Mutations in a minibinder designed against a Leptospiraceae cupin domain

The target is a Cupin 2 conserved barrel domain protein from Leptospiraceae, possibly a single domain of a longer chain. Its site comprises an exposed strand and the neighbouring loops. All structures and changes in binding described here are computed, and none is measured.

Target sequence: MAAQYYDIQDSRRIFGSEVELMKFLKSLLIKDYKIYEMQNEKGTIVPYHAHAHTETILVLEGVMRLIIEEDIVDIYPGQMVTIQPFAVHMAAFPQESGARFYLLYSERGKQKLFPQQD

Starting binder, 79 residues: MSDEGYTVELLSVEREDKEDATVYRQVYRTSDGREVSAAVIVEGELISLYLESTELSPALRRHMRANFARVVEAIEAGR

Predicted complex (target, then binder):
Amino acid sequence: MAAQYYDIQDSRRIFGSEVELMKFLKSLLIKDYKIYEMQNEKGTIVPYHAHAHTETILVLEGVMRLIIEEDIVDIYPGQMVTIQPFAVHMAAFPQESGARFYLLYSERGKQKLFPQQD
Amino acid sequence: MSDEGYTVELLSVEREDKEDATVYRQVYRTSDGREVSAAVIVEGELISLYLESTELSPALRRHMRANFARVVEAIEAGR
Repeated sequence: MAAQYYDIQDSRRIFGSEVELMKFLKSLLIKDYKIYEMQNEKGTIVPYHAHAHTETILVLEGVMRLIIEEDIVDIYPGQMVTIQPFAVHMAAFPQESGARFYLLYSERGKQKLFPQQD
Repeated sequence: MSDEGYTVELLSVEREDKEDATVYRQVYRTSDGREVSAAVIVEGELISLYLESTELSPALRRHMRANFARVVEAIEAGR
């Protein structure tokens, strides 16, 4: 399941409801995580970049297209992708509505932001 | 060009201190004849690399990833 550089999970399989997801996100803020809500329009390009930390992206609306190392993947609403430190990636937004999403950073890449669930 | 002969040479590094970040602007020359601009941005504990290239061959990508990891190691060792 997990590629060397990223892993894709469905947030609804991890959390039983939007309320539980929001409680978890709030708990991350108390632990000094960085969380950003973003809205990018169709045609926006996030150029090639990498982070020295784990990055998790939860798509809420629209579609985010990522090129992560050698793979091209689309992230749909309710899905989240965790990108490993140093993985080189770019993002595009092919849907007419663009995408709305959370960016979540784990400090120094020490742990996954979301627990693995059945 | 294959990864075996592929090299990059650092041509310049310029440091810019901003209120909430330090930016290291880097220019590399690749063995296939291109110049690649990059920025390493340090925002507290967050360190990121941005590339200005519109094309990113597998060889260049792997080299820049390895180089970024070495740069991060050096920055963290100096803290």

In the starting model, binder strand 4 pairs backbone to backbone with target Y48, A50 and A52, while binder helix 1 lies against target F86, V88, E69 and E70. Each mutant is compared with the parent, the best design up to that point. Mutations are always in the binder, and target residues are marked as such.

1. T30->G removes a side chain in strand 2 that has no persistent contact with the target. The predicted result is an improvement, and the mutant becomes the parent. G30 makes no contact either, but binder T54 now rests on target P47 and M90, and binder R61 trades its salt bridges with target E69 and E70 for packing against target Y48. Any effect is presumably indirect.

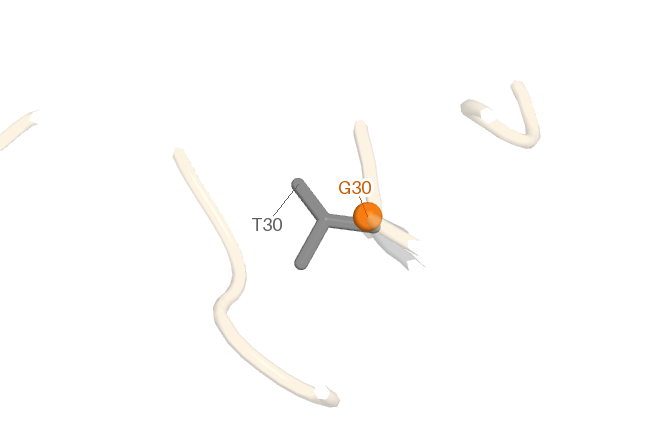
T30->G, with the old side chain gray and the new residue orange; target residues, blue in these close-ups, are too distant to appear. Each close-up shows one of several predicted models, with close polar atoms joined by dashes; the text counts only contacts that most of the models share.

2. G78->A adds a methyl group near the end of helix 1, at a position without lasting target contact. The modelled interaction suffers, and the parent is kept. A78 also stays clear of the target, while binder R61 returns from target Y48 to target E69. Alanine usually suits a helix, and these contacts do not explain the loss.

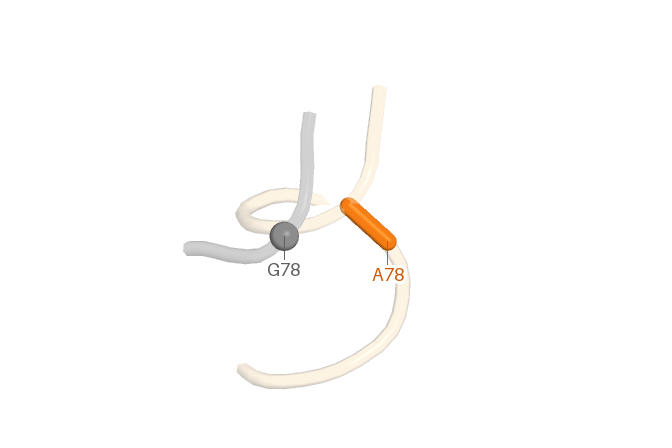
G78->A, with no target residue near enough to draw.

3. S2->P alters a loop residue away from the interface, while S48->D and L51->I alter strand 4. S48 hydrogen-bonds to and packs against target H51, and L51 meets target Y48 through both backbone pairing and packing. Modelled in complex, the mutant appears to be a stronger binder and becomes the parent. D48 keeps the hydrogen bond, I51 keeps both contacts, and binder R61 regains its salt bridges with target E69 and E70. The β-branched isoleucine may favor the strand, but no single mutation can be credited.

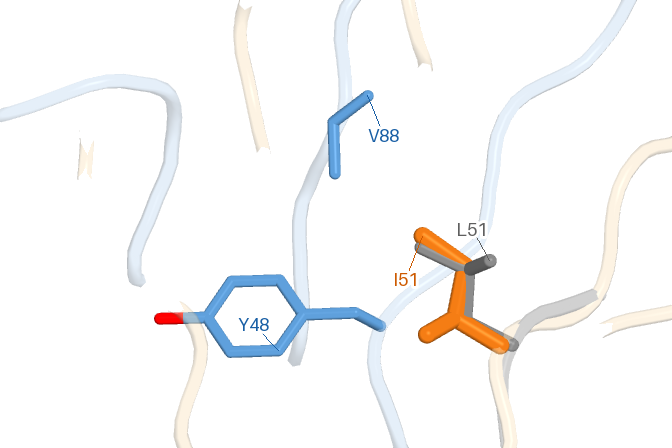
L51->I beside target Y48 and V88.

4. I47->H changes a strand 4 residue paired with the backbone of target A52. R65->F replaces a helix 1 arginine that hydrogen-bonds to target Y5, forms a salt bridge with target E69 and packs against both and target F86. The mutant is predicted to bind far worse and is discarded. No reliable binding mode emerges, so new contacts cannot be assigned. Losing the charge pair and making the strand more polar could both contribute.

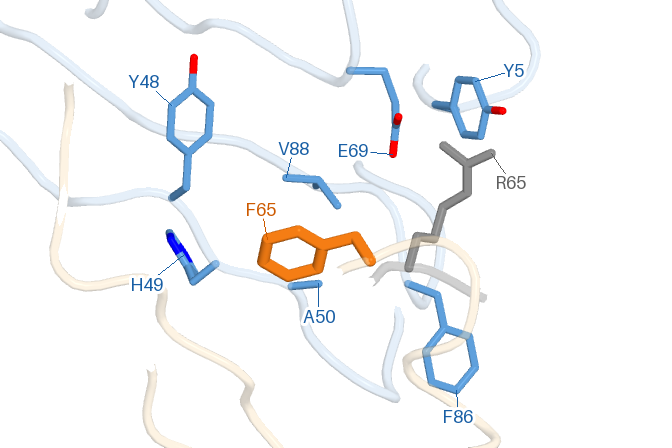
R65->F with target Y5, Y48, E69, F86 and V88 among the residues shown.

5. M1->N and E55->D change two loop residues, the first without regular target contact and the second only grazing target Y48. Together they make predicted binding stronger and are carried forward. D55 still only brushes target Y48 and N1 gains no partner, so the contacts leave the gain unexplained.

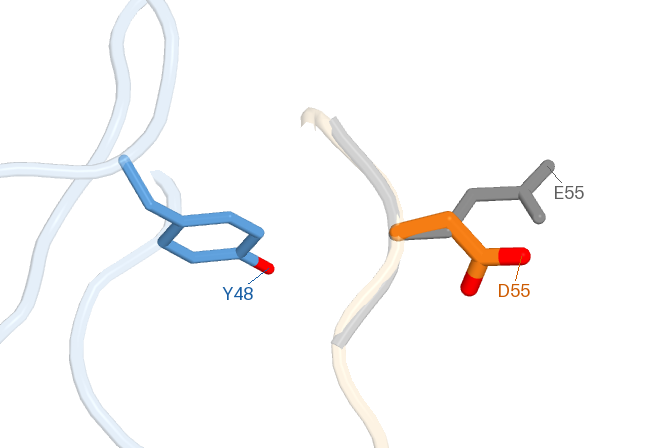
E55->D near target Y48.

6. R65->K exchanges the helix 1 arginine, which now touches target V88 as well as Y5, E69 and F86, for another cation. In the prediction this is a neutral change, and R65 stays. K65 keeps the salt bridge and the packing on target E69, F86 and V88 but loses target Y5, and binder E45 loses its salt bridge with target R108. A positive charge on a long aliphatic stem seems sufficient here.

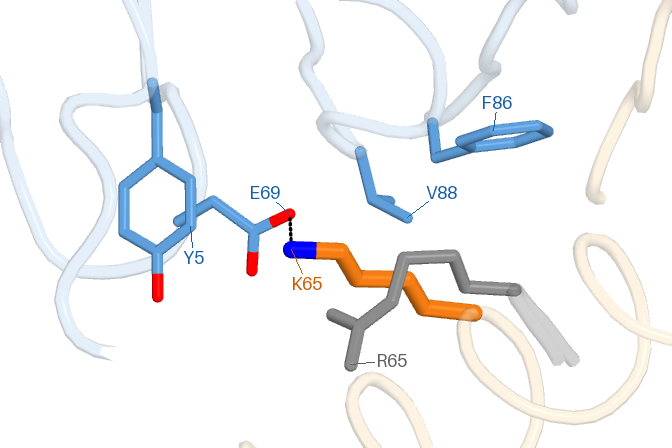
R65->K among target Y5, E69, F86 and V88.

7. I47->M, R65->L and E76->I alter the strand residue paired with target A52, the helix arginine bridging to target E69, and a helix glutamate bridging to target K110. The computed interaction suffers greatly, and the parent stands. M47 preserves the backbone bond and L65 still lies on target F86 and V88, but both salt bridges disappear, as does that between binder E45 and target R108. Lost charge pairing is a plausible cause, although the mutations are not separated.

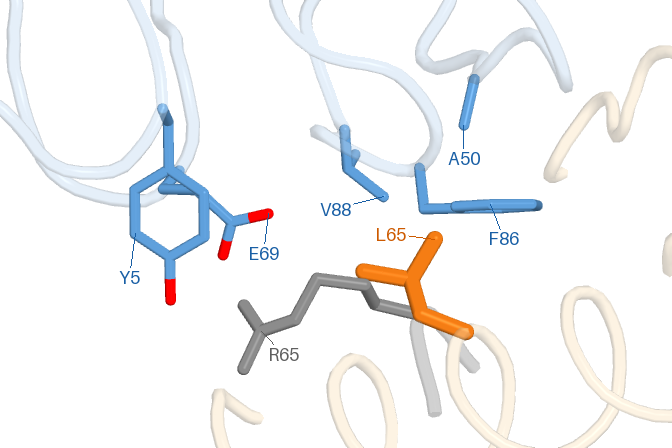
R65->L with target Y5, A50, E69, F86 and V88.

8. L46->Y enlarges a strand 4 residue lying on target Y105 and E107. In helix 1, F68->H replaces a ring resting on target A50, H51 and F86, and A69->G removes a methyl touching target F86. The mutant appears much weaker in modelling and is not retained. Its placement on the target is uncertain. Histidine and glycine offer target F86 less nonpolar surface, and glycine may loosen the helix, but the tyrosine could also be responsible.

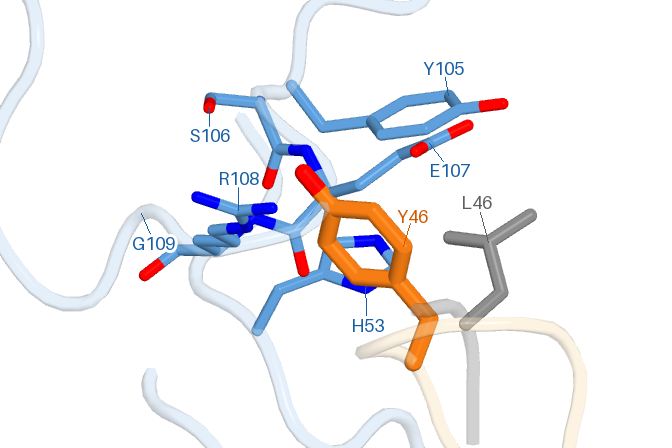
L46->Y, overlaid on the parent's pose, near target H53, Y105, E107 and R108.

9. L49->K affects a strand 4 residue that pairs with and packs against target A50. It is combined with L56->I, in the loop against target Y48, and V72->Q, in helix 1 against target A52 and F86. The mutant is expected to bind far worse and is set aside. The model finds no dependable arrangement, possibly because lysine and glutamine bring polar groups into a nonpolar patch.

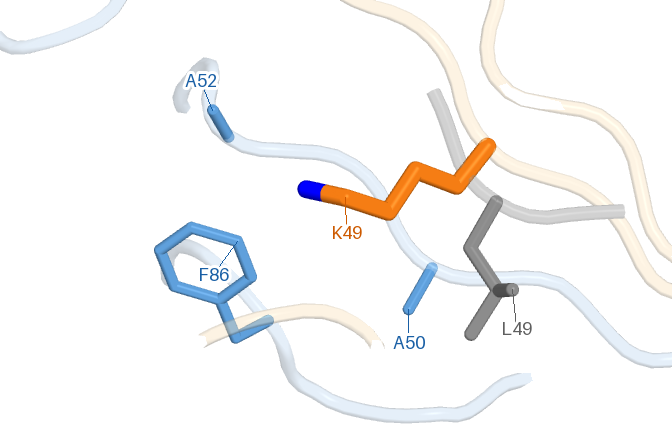
L49->K with target A50, A52 and F86.

10. I41->V shortens a strand 3 residue that does not consistently touch the target. It leaves predicted binding about the same, and the parent is unchanged. V41 likewise makes no contact, and although binder Y50 no longer packs against target H49, that contact seems to matter little.

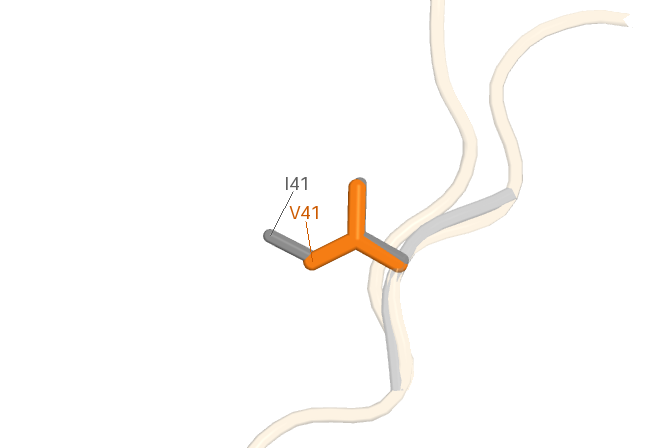
I41->V, with no target residue within drawing range.

11. I47->A and L49->A truncate the strand 4 residues paired with target A52 and A50, the leucine also packing against the latter. The predicted result is a major setback, and neither is kept. No trustworthy complex is obtained. Alanine can make the same backbone bonds, so the side chains probably matter, perhaps by filling space or steadying the strand.

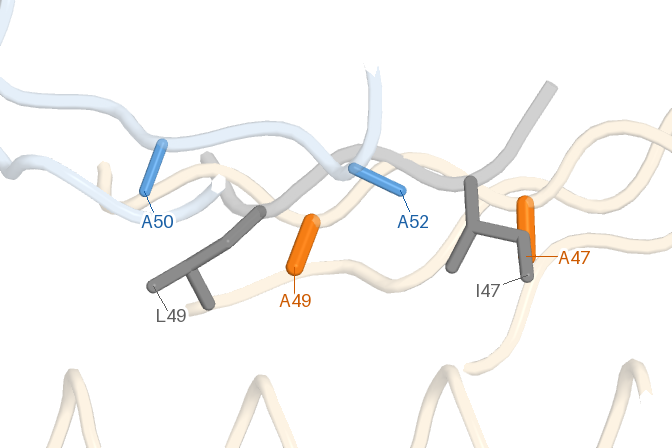
I47->A and L49->A opposite target A50 and A52.

12. R65->F, now made alone, replaces the helix arginine that contacts target Y5, E69, F86 and V88. The modelled interaction suffers severely, and R65 is retained. The ring lies instead against target Y48, H49, A50 and V88, with no salt bridge, and binder L49 and I51 lose their packing on target A50 and Y48. Since lysine is tolerated, the likely faults are the missing charge and a ring that intrudes on the paired strands. This mutation could by itself account for the result of mutant 4.

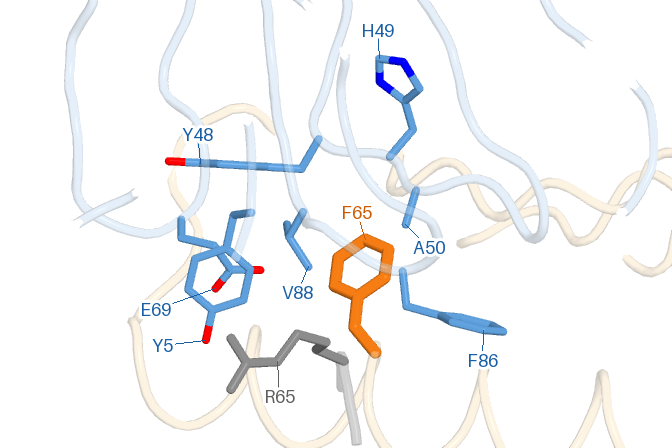
R65->F with target Y5, Y48, H49, A50, E69, F86 and V88.

13. D48->G removes the strand side chain hydrogen-bonded to target H51. In helix 1, F68->D replaces the ring on target A50, H51 and F86, and E76->D shortens the partner of target K110. The mutant is seemingly a far weaker binder in the model and is dropped. Its position cannot be established with confidence. A carboxylate in a nonpolar patch and a flexible glycine in the pairing strand are both plausible liabilities.

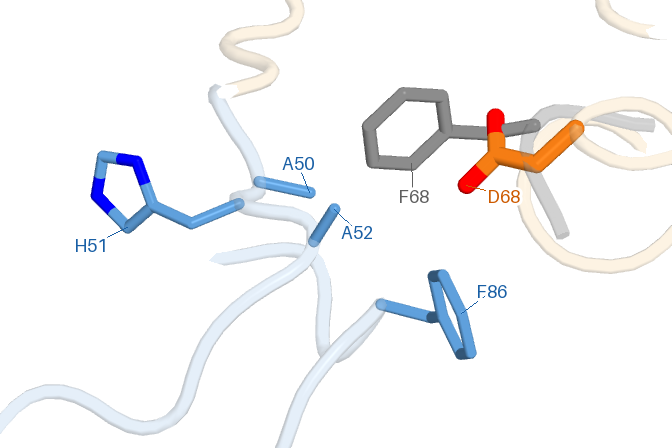
F68->D, overlaid on the parent's pose, with target A50, H51, A52 and F86.

14. L49->S puts a small polar residue in place of the strand 4 leucine that pairs with and packs against target A50. The mutant is predicted to bind much worse, so L49 remains. The backbone bond survives but the packing does not, and binder T54 and R65 also lose packing contacts. Nonpolar bulk therefore appears necessary here, consistent with the lysine and alanine in mutants 9 and 11.

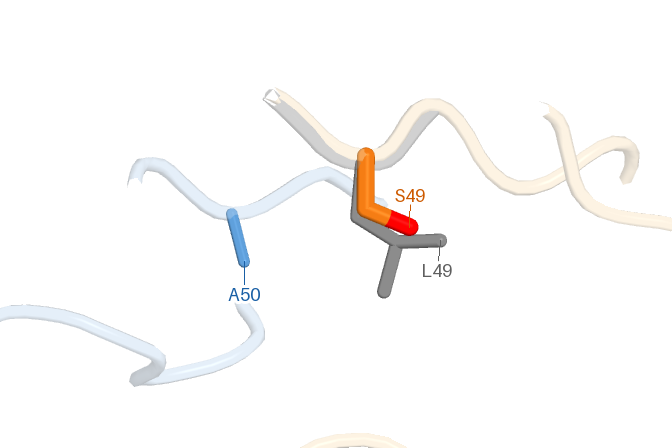
L49->S opposite target A50.

15. V72->L enlarges the helix 1 residue seated on target A52 and F86. It makes computed binding far weaker and is not adopted. L72 touches the same two residues, but binder L49 loses its packing on target A50, binder S53 its backbone bond to target Y48, and binder T54 its contact with target P47. The extra bulk may push the binder out of its close fit.

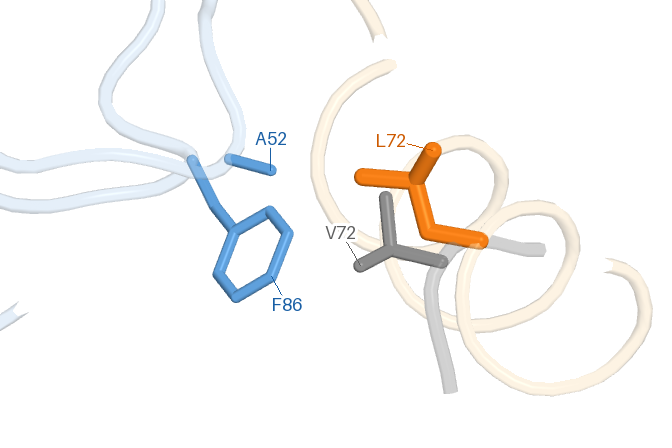
V72->L against target A52 and F86.

16. E76->Y replaces the helix 1 glutamate that forms a salt bridge with target K110. The change is predicted to be neutral, and E76 stays. Y76 loses the bridge and only skims target A52. This charge pair thus seems dispensable, making its loss a less likely explanation for mutant 7.

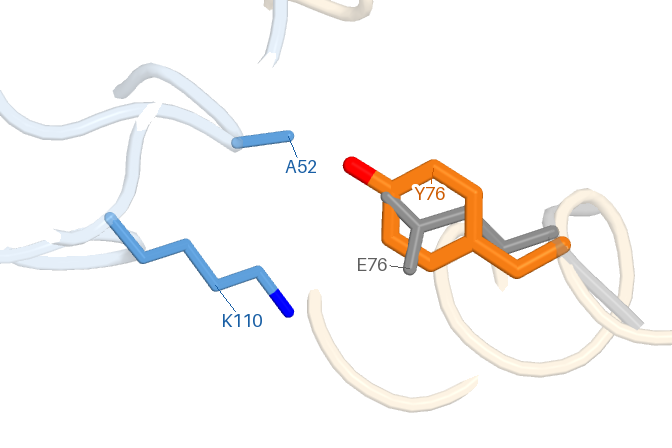
E76->Y with target A52 and K110.

17. S53->I and L56->M alter loop residues that hold target Y48, through a backbone bond and packing respectively, while R65->Q neutralizes the helix partner of target E69. The predicted interaction suffers heavily, and the parent is kept. The binder sits differently, with I53 and M56 on target V88 and Q65 packing only on target F86. Losing anchors at both target Y48 and E69 may permit the shift.

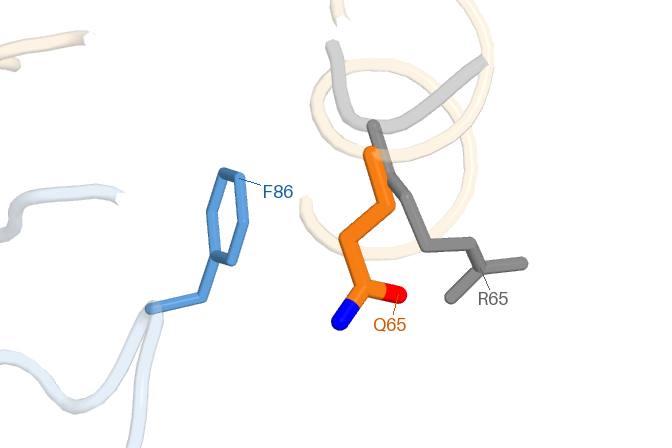
R65->Q near target F86, with the parent overlaid on the new pose.

18. L46->M changes the strand residue on target Y105 and E107, and L56->D the loop residue on target Y48. Modelled with the target, the mutant appears far weaker and is not pursued. M46 keeps its contacts and adds target H53, whereas D56 loses its partner and binder S53 and T54 lose their hold on target Y48, P47 and M90. This points to the aspartate releasing the loop, though it is not tested alone.

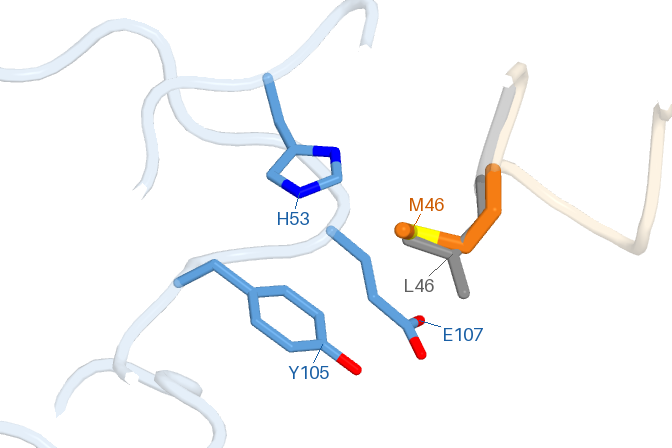
L46->M with target H53, Y105 and E107.

19. D48->W replaces the strand residue hydrogen-bonded to target H51, L56->W the loop residue on target Y48, and P58->V a helix 1 residue at the fringe of target E70. The mutant is expected to bind far worse and is discarded. All three new side chains pack on those same partners, but the hydrogen bond is gone, as are the backbone bond from binder S53 to target Y48 and the packing of binder T54 on target M90. The large rings may disturb the close pairing.

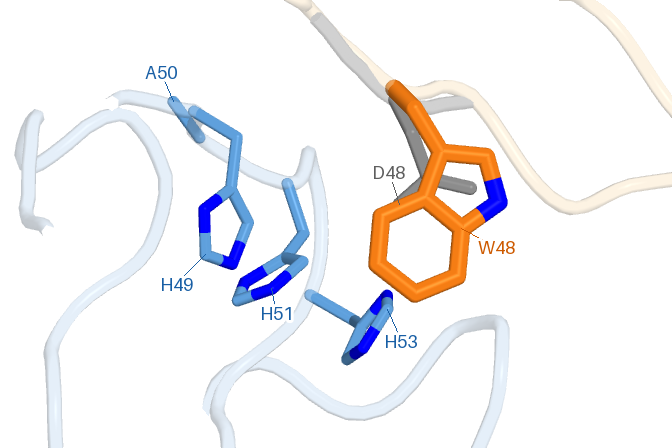
D48->W beside target H49, A50, H51 and H53.

The best design is mutant 5, which carries M1->N, S2->P, T30->G, S48->D, L51->I and E55->D. Its interface is modelled with confidence, and it is predicted to bind far better than the starting design.

Final binder: NPDEGYTVELLSVEREDKEDATVYRQVYRGSDGREVSAAVIVEGELIDLYIESTDLSPALRRHMRANFARVVEAIEAGR

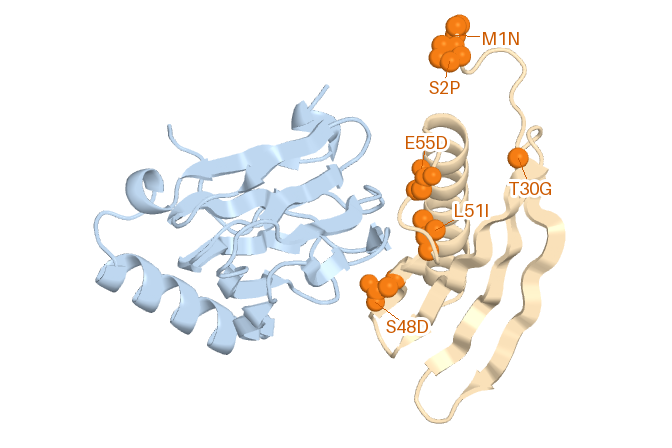
The final complex, with the target pale blue, the binder pale orange and side chains that differ from the start as orange spheres.

The predictions favor a binder that pairs with the backbone of target Y48, A50 and A52 through binder positions 47, 49, 51 and 53. Position 49 needs nonpolar bulk such as leucine. Isoleucine at 47 and 51 and a small hydrogen-bonding residue at 48, facing target H51, accompany the best result. The following loop preferably keeps T54 on target P47 and M90 and L56 on target Y48, although the evidence here comes mostly from combined mutations.

On the helix, the models favor arginine or lysine at 65 to pair with target E69, and a close nonpolar fit around target F86, supplied by F68, A69 and V72. The contacts with target Y5 and K110 appear expendable. Changes to avoid are a small polar residue at 49, phenylalanine at 65 and added bulk at 72 and, less certainly, polar or charged residues at 56 and 68.